The target was Na(+)-translocating NADH-quinone reductase subunit F, from Archaea.

Target sequence: MPKVTFKNDNLTVECPAGTKLVDLAEQKGAAVNFSCKEGVCLTCLVNVVSGSENLNARTENEASTLEAFGAQPNQRLACQIVVNGDCVIETVG

Starting minibinder sequence: SPKIDVSKLDIKPEQLERQAAMHKRNIDHLRDRLKDARKAGDKDLAKKAQDLIDINEQIYDYILDQL

Predicted structure:
């Protein structure tokens, strides 16, 4: 099973492949904040410390938002992430 | 100009002040991005930055109304 580490929380949890990160984060009370959940704001911006290859690709809204922000390649909007394998996530700021 | 439906936002009351601060910092950063895009003549990036500023300002104003 995929293992997701929420680095800010020192929390590692297992989830089925295809799990939406937002659902897992809210279920486990992780520190990452959500607002729009549509990839059009920056509230849920995270660094993917490891395991970027184990996540879905950036969604269309997410990619546009991250380009405007000037995000780094390892940055994602957590509300748009689907987990398919092991990863380590930490909040930005 | 883009509009966000603030009634669909999922912001916990205990997070309002923290999220207001986050939106303000992000708006300030995006304004710098907008200036850089305009200097570079990158009209597409400038529009994307302005649209994102507008969305984040709407959320920020909503949060301030809830405080």
């Amino acid at each position: 099973m995929p293992k997701v580490t929420f680095k800010n929380d020192n929390l590692t949890v297992e989830c089925p492949a295809g799990t939406k990160l937002v659902d897992l984060a809210e279920q486990k009370g992780a520190a990452v904040n959500f607002s729009c959940k549509e990839g059009v704001c920056l509230t849920c911006l995270v660094n993917v410390v490891s395991g970027s290859e184990n996540l879905n690709a950036r969604t269309e809204n997410e990619a546009s938002t991250l380009e405007a922000f000037g995000a780094q390649p390892n940055q994602r909007l957590a509300c748009q992430i689907v987990v398919n394998g092991d990863c380590v996530i930490e909040t930005v700021g | 100009s883009p509009k966000i439906d603030v009634s669909k936002l999922d912001i916990k009351p205990e997070q309002l002040e923290r999220q207001a601060a986050m939106h303000k910092r992000n708006i300030d950063h995006l304004r710098d991005r907008l200036k850089d895009a305009r200097k570079a003549g990158d009209k597409d990036l400038a529009k994307k930055a302005q649209d994102l500023i507008d969305i984040n300002e709407q959320i920020y104003d909503y949060i301030l109304d809830q405080l």

Nothing was measured at the bench: all structures and all effects on binding were computed predictions.

The first variant swapped binder residues Q to E at position 19, M to I at position 22 and R to D at position 33, all in helix 1. Q19 had grazed target N33, M22 had rested on target T43, and R33 had lain against target F69 while hydrogen-bonding to the E67 and A68 backbone. The takeaway was that predicted binding deteriorated. E19 hydrogen-bonded to target N33, but I22 and D33 hardly reached the target. Aspartate cannot donate arginine's hydrogen bonds, which may have contributed.

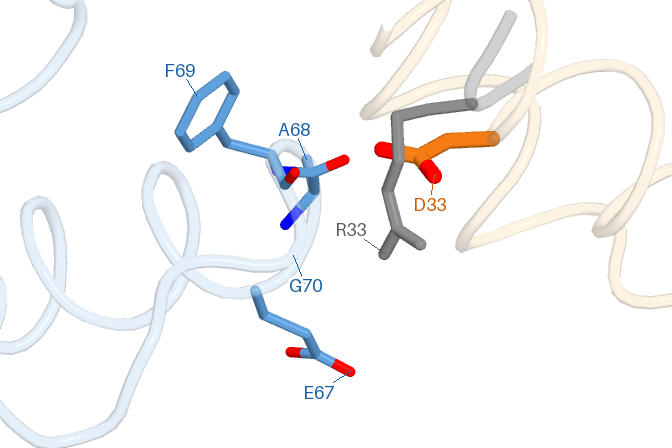
R to D at binder position 33 beside target E67, A68 and F69, with the old side chain gray, the new one orange and target residues blue. These views use one predicted model apiece and draw its polar contacts as dashes; the text goes by what most predictions agree on, which may be fewer bonds.

The next variant swapped R to H at position 18, R to I at position 25 and L to I at position 45. The arginines had only brushed target N33 and G93, respectively, while binder L45, in helix 2, had leaned on target E67. Adding these swaps was expected to make binding no different. I45 kept that contact and the other new residues contributed little, so apparently nothing important was disturbed.

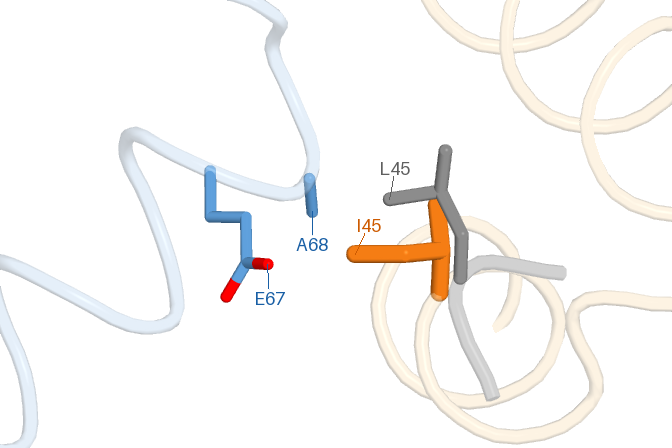
L to I at binder position 45, with target E67 and A68.

I to L at position 11, a loop site skimming target F34 and S35, was paired with R to L at position 33, where arginine had bonded to the target backbone. Against the running best, still the starting design, this variant lost heavily on predicted affinity. No reliable bound arrangement emerged. Removing the arginine's hydrogen-bond donors seemed a likelier cause than the conservative loop swap.

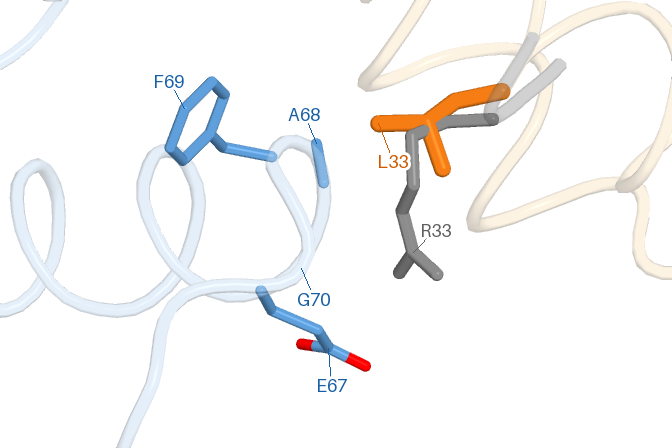
R to L at binder position 33, with target E67 through G70.

Another variant combined L to W at position 30, R to S at position 33 and L to D at position 45. Binder L30 and R33 had both touched target F69, and binder L45 had touched target E67. With these swaps, the binder was predicted to rank far below the running best. It could not be placed with confidence. Crowding by tryptophan, lost arginine bonds and repulsion between aspartate and target E67 were all possible causes.

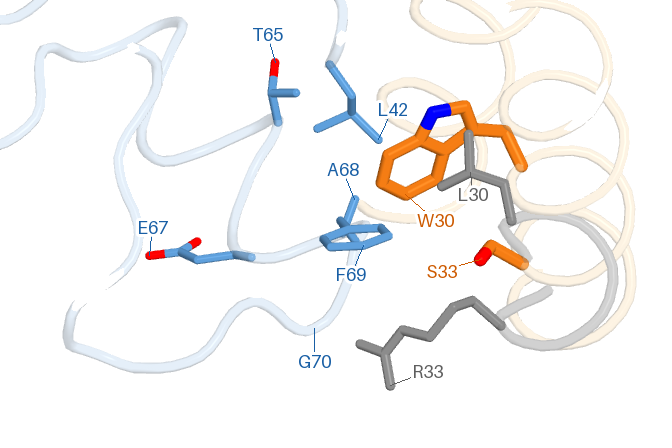
L to W at binder position 30 and R to S at position 33, with target L42, E67, A68 and F69.

Next came R to D at position 18 and Q to E at position 19, both previously in faint contact with target N33. The modelled complex seemed just as tightly bound. D18 had no lasting partner, and E19 again hydrogen-bonded to target N33, a bond that apparently offered little net benefit here.

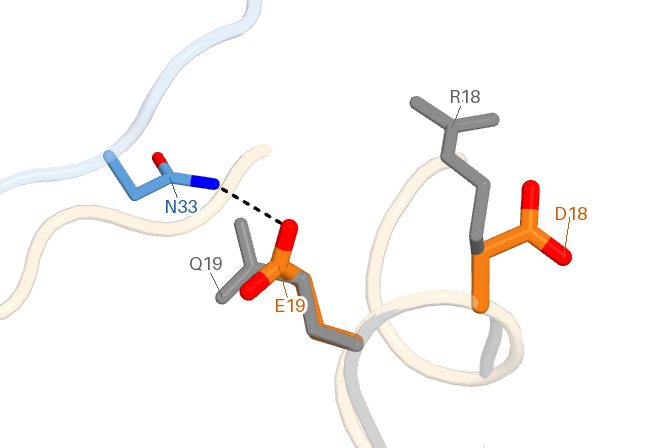
R to D at binder position 18 and Q to E at position 19 near target N33, with the old binder overlaid on the new pose.

H to K at position 29 was tried with K to A at position 48. H29 had rested on target F69 and bonded to its backbone, and K48 had formed a salt bridge with target E67. Predicted binding went up, and this became the running best. K29 stayed against target F69 but bonded to the G70 backbone, A48 gave up the salt bridge, and binder K12 gained hydrogen bonds to target V32 and N33. Lysine's flexible reach may have suited the target loop at G70, though neither swap was tested alone.

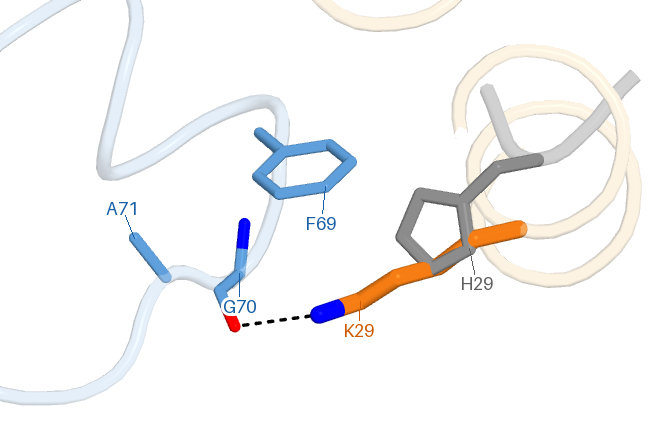
H to K at binder position 29, with target F69, G70 and A71.

On that background, a variant swapped R to L at position 18 and N to R at position 56. R18 had been bonding to the backbone of target G93, while N56, in helix 2, had nestled against target L42 and bonded to its backbone. The upshot was that computed binding deteriorated sharply. No trustworthy pose remained to inspect, but a long, charged arginine plausibly did not fit where the small asparagine had sat.

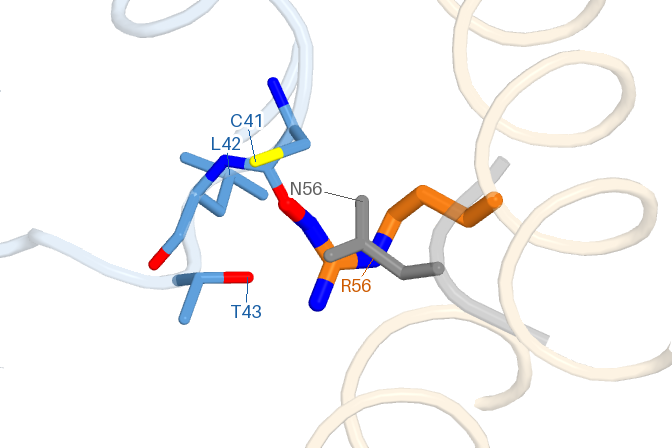
N to R at binder position 56, with target C41, L42 and T43.

The following variant carried H to N at position 23 and R to Y at position 33. H23 had pressed against and hydrogen-bonded to target T43, and R33 had spanned target E67 to G70. These swaps were expected to make binding much weaker. N23 made no stable contact, and binder M22 also left target T43. Y33 touched target A68 and G70 without the backbone bonds. Asparagine was probably too short, and tyrosine a poor substitute for arginine's donors.

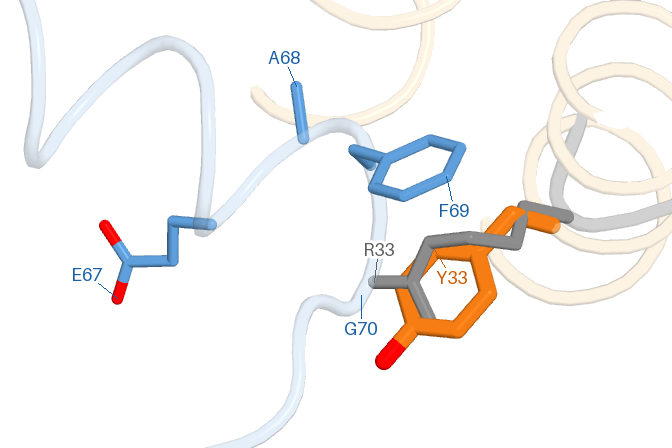
R to Y at binder position 33, with target E67 through G70.

Charge-preserving swaps followed: R to K at position 18, R to K at position 25 and K to R at position 29. R18 had bonded to target G93, R25 had skimmed target V92 and G93, and K29 had engaged target F69 and G70. Against the running best, the variant lost on predicted affinity. R29 bonded to the backbone of target F69 and G70, but K18 lost the G93 bond and binder N56 lost its bond to target L42. Those losses may have outweighed the local gain.

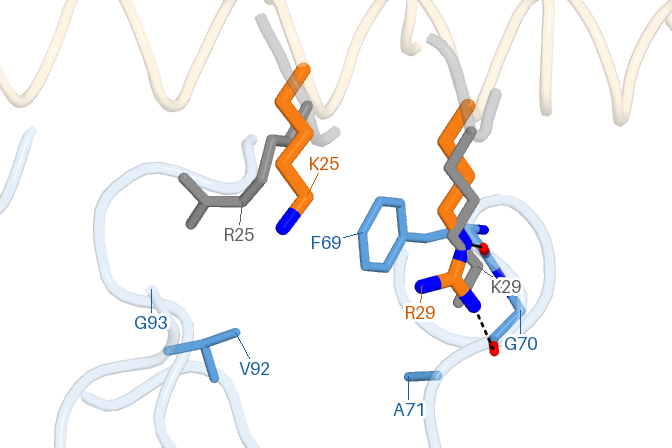
K to R at binder position 29 and R to K at position 25, with target F69, G70, V92 and G93.

L to T at position 9 was then combined with Q to E at position 19. L9, in the binder's N-terminal loop, had rested on target S35, and Q19 on target N33. The binder was predicted to rank far above the running best, and replaced it. Each new residue kept its contact and added a hydrogen bond to the same partner, while binder K12 shifted to the backbone of target G29. Since E19 had appeared earlier without a gain, the pairing of threonine's hydroxyl with serine looked the likelier contributor.

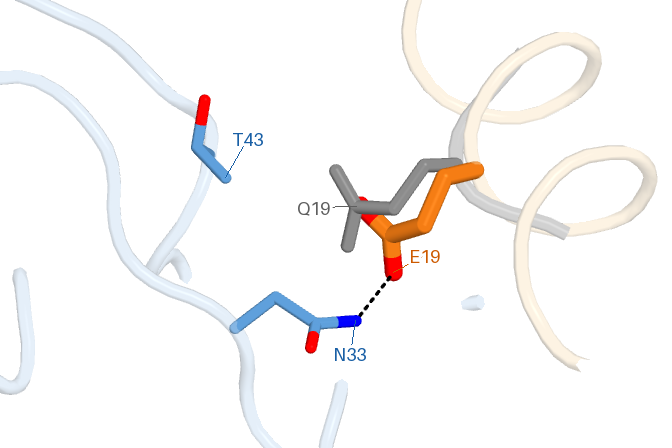
Q to E at binder position 19, with target N33 and T43.

The next variant swapped T to L at position 9, the partner of target S35, and K to R at position 29, the partner of target F69 and G70. The modelled complex seemed much more loosely bound. L9 touched target S35 without a hydrogen bond, and binder D10 and K12 lost their bonds to the backbone of target F34 and G29. R29 again added a bond to target F69, which apparently could not compensate for a loosened loop.

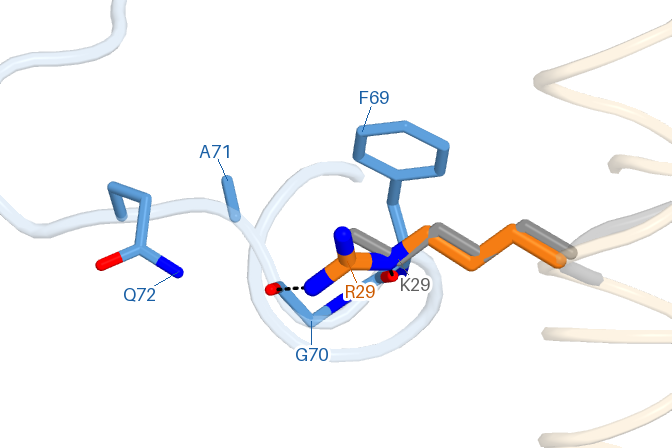
K to R at binder position 29, with target F69 through Q72.

T to L at position 9 was also tried with H to Q at position 23 and A to L at position 48. T9 and H23 had hydrogen-bonded to target S35 and T43, respectively, and A48 had grazed target A68. Predicted binding went down steeply. The same loop bonds disappeared and Q23 scarcely reached target T43, while L48 settled against target S64. The added hydrophobic contact seemed a poor trade for the polar ones.

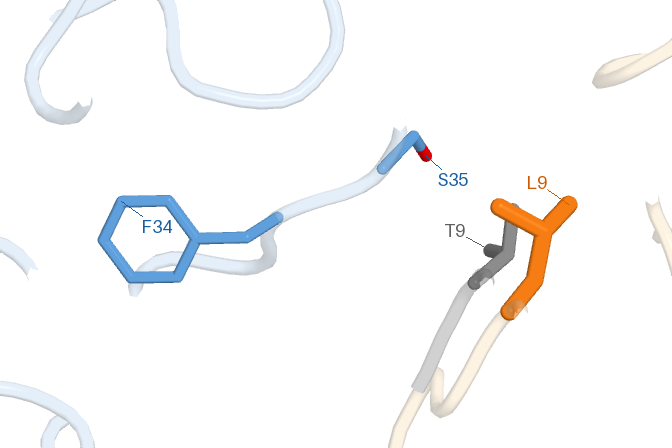
T to L at binder position 9, with target F34 and S35.

Another variant swapped K to H at position 8, R to M at position 25 and I to R at position 59. K8 and R25 had been peripheral, whereas I59, in helix 2, had sat against target S35 and C41. The takeaway was a large deterioration in predicted binding. H8 and M25 had no stable partners, R59 kept only target S35, and binder T9 and D10 lost their hydrogen bonds. Arginine may have disturbed the binder loop that shared this patch.

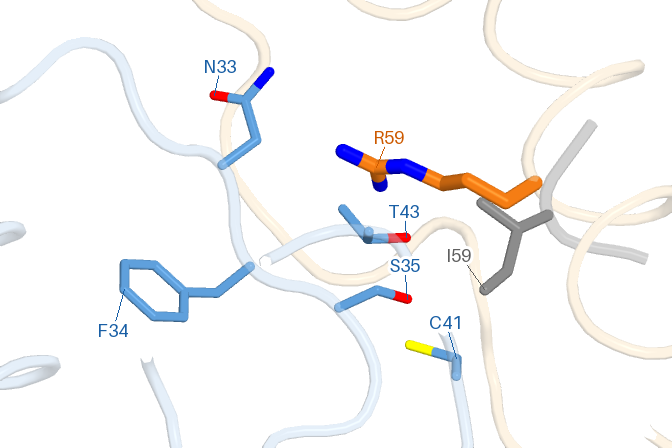
I to R at binder position 59, with target F34, S35 and C41.

In the loop, D to L at position 10 was paired with I to T at position 11. D10 had made a backbone-to-backbone hydrogen bond with target F34, and I11 had leaned on target N33. Adding these swaps was expected to leave binding about the same, and they were not kept. Both new residues made only glancing contact, but binder I4 picked up target C36 and binder Q15 bonded to target A31, perhaps offsetting the losses.

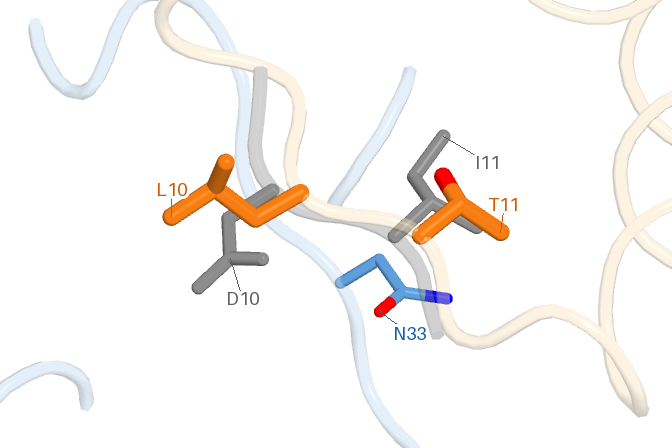
D to L at binder position 10 and I to T at position 11, with target N33.

Next were E to V at position 19, L to V at position 30 and A to K at position 48. E19 had bonded to target N33, L30 had rested on target F69, and A48 had hardly met the target. Against the running best, the variant won on predicted affinity and was carried forward. V19 gave up the hydrogen bond, V30 still touched target F69, and K48 restored the salt bridge with target E67. That bridge may have helped here, but an earlier variant had improved while losing it, so the contacts did not settle the cause.

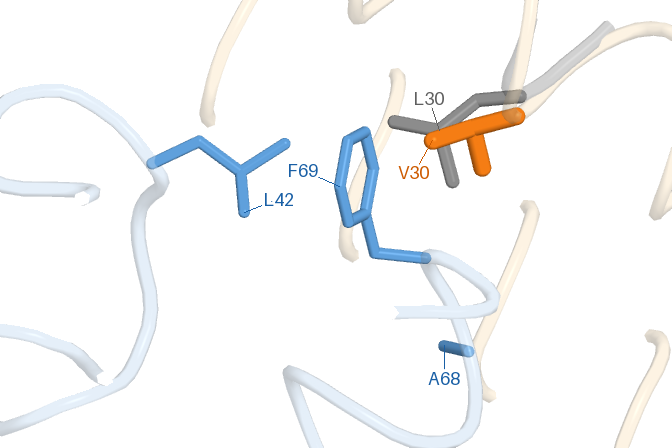
L to V at binder position 30, with target L42, A68 and F69.

R to F at position 18 was combined with L to K at position 52. R18 had lain against target G93, and L52, in helix 2, had been tucked among target L42, T65, A68 and F69. The binder was predicted to rank far below the running best. The pose shifted, with F18 on target V92 and G93, and K52 hydrogen-bonding to target S64 and T65. A charged side chain was probably unwelcome in the largely nonpolar site that leucine had filled.

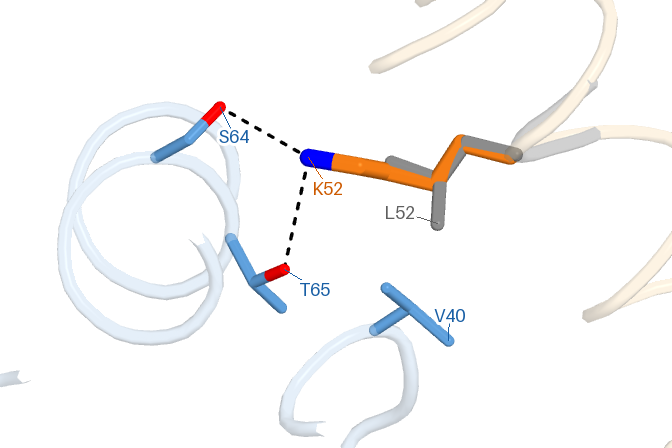
L to K at binder position 52 near target V40, S64 and T65, with the old binder overlaid on the new pose.

K to R at position 29 was then paired with K to L at position 48. K29 had touched target F69 and bonded to the G70 backbone, and K48 had paired with target E67. The modelled complex seemed more loosely bound. R29 touched target F69 with no hydrogen bond, and L48 lay against target E67 and A68 with no salt bridge. Either could have mattered, though every variant containing R29 had fared worse, whatever bonds it made.

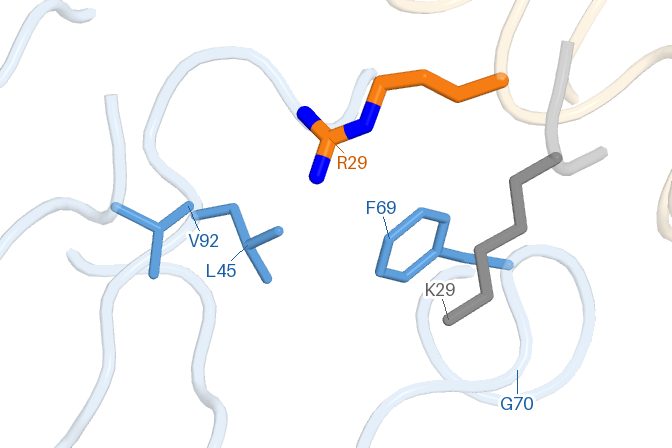
K to R at binder position 29, with target L45, F69, G70 and V92.

A further variant swapped T to L at position 9 and Q to V at position 15. T9 had hydrogen-bonded to target S35, and Q15, in helix 1, to target N33 and the A31 backbone. Predicted binding went down. L9 still touched target S35 and V15 only brushed target N33. Neither side chain could hydrogen-bond, which likely explained the decline.

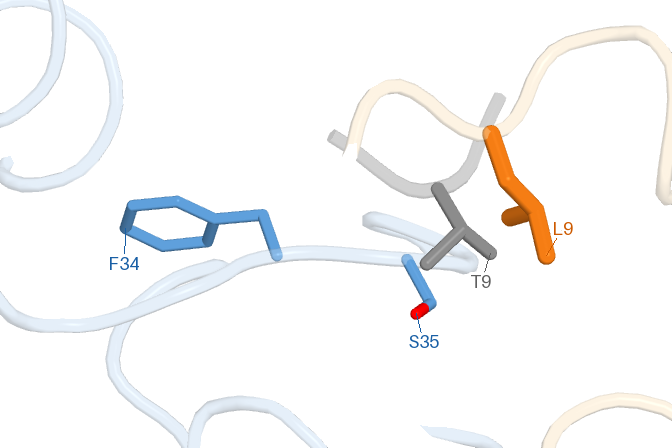
T to L at binder position 9, beside target F34 and S35.

The best design overall differed from the start by L to T at position 9, Q to V at position 19, H to K at position 29 and L to V at position 30, with position 48 back at its original lysine. It was predicted to bind far better than the start, and its interface was modelled with confidence.

Final sequence: SPKIDVSKTDIKPEQLERVAAMHKRNIDKVRDRLKDARKAGDKDLAKKAQDLIDINEQIYDYILDQL

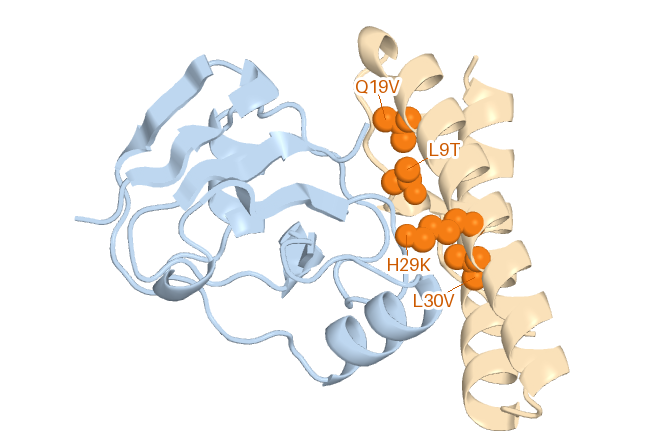
The whole final complex, with the target pale blue, the binder pale orange and side chains that differ from the start as orange spheres.

Because swaps always came in groups, the preferences at single positions remained inferences. Along target A31 to S35, the predictions favored hydrogen-bonding side chains, especially threonine at binder position 9, along with glutamine at 15. At target T43, they favored histidine at binder position 23 beside methionine at 22. Around target E67 to G70, they favored arginine at binder position 33 and lysine at 29 to bond with the backbone, with a compact hydrophobic residue at 30. In helix 2, they favored nonpolar L52 and I59 and the small polar N56 against the surface around target C41 and L42.

Binder positions 10, 11, 18, 19, 25 and 45 tolerated at least some change, and both lysine and alanine at 48 appeared in improved variants. The predictions argued against replacing binder R33 or H23, against leucine at 9 or arginine at 29, and against long, positively charged side chains at 52, 56 or 59.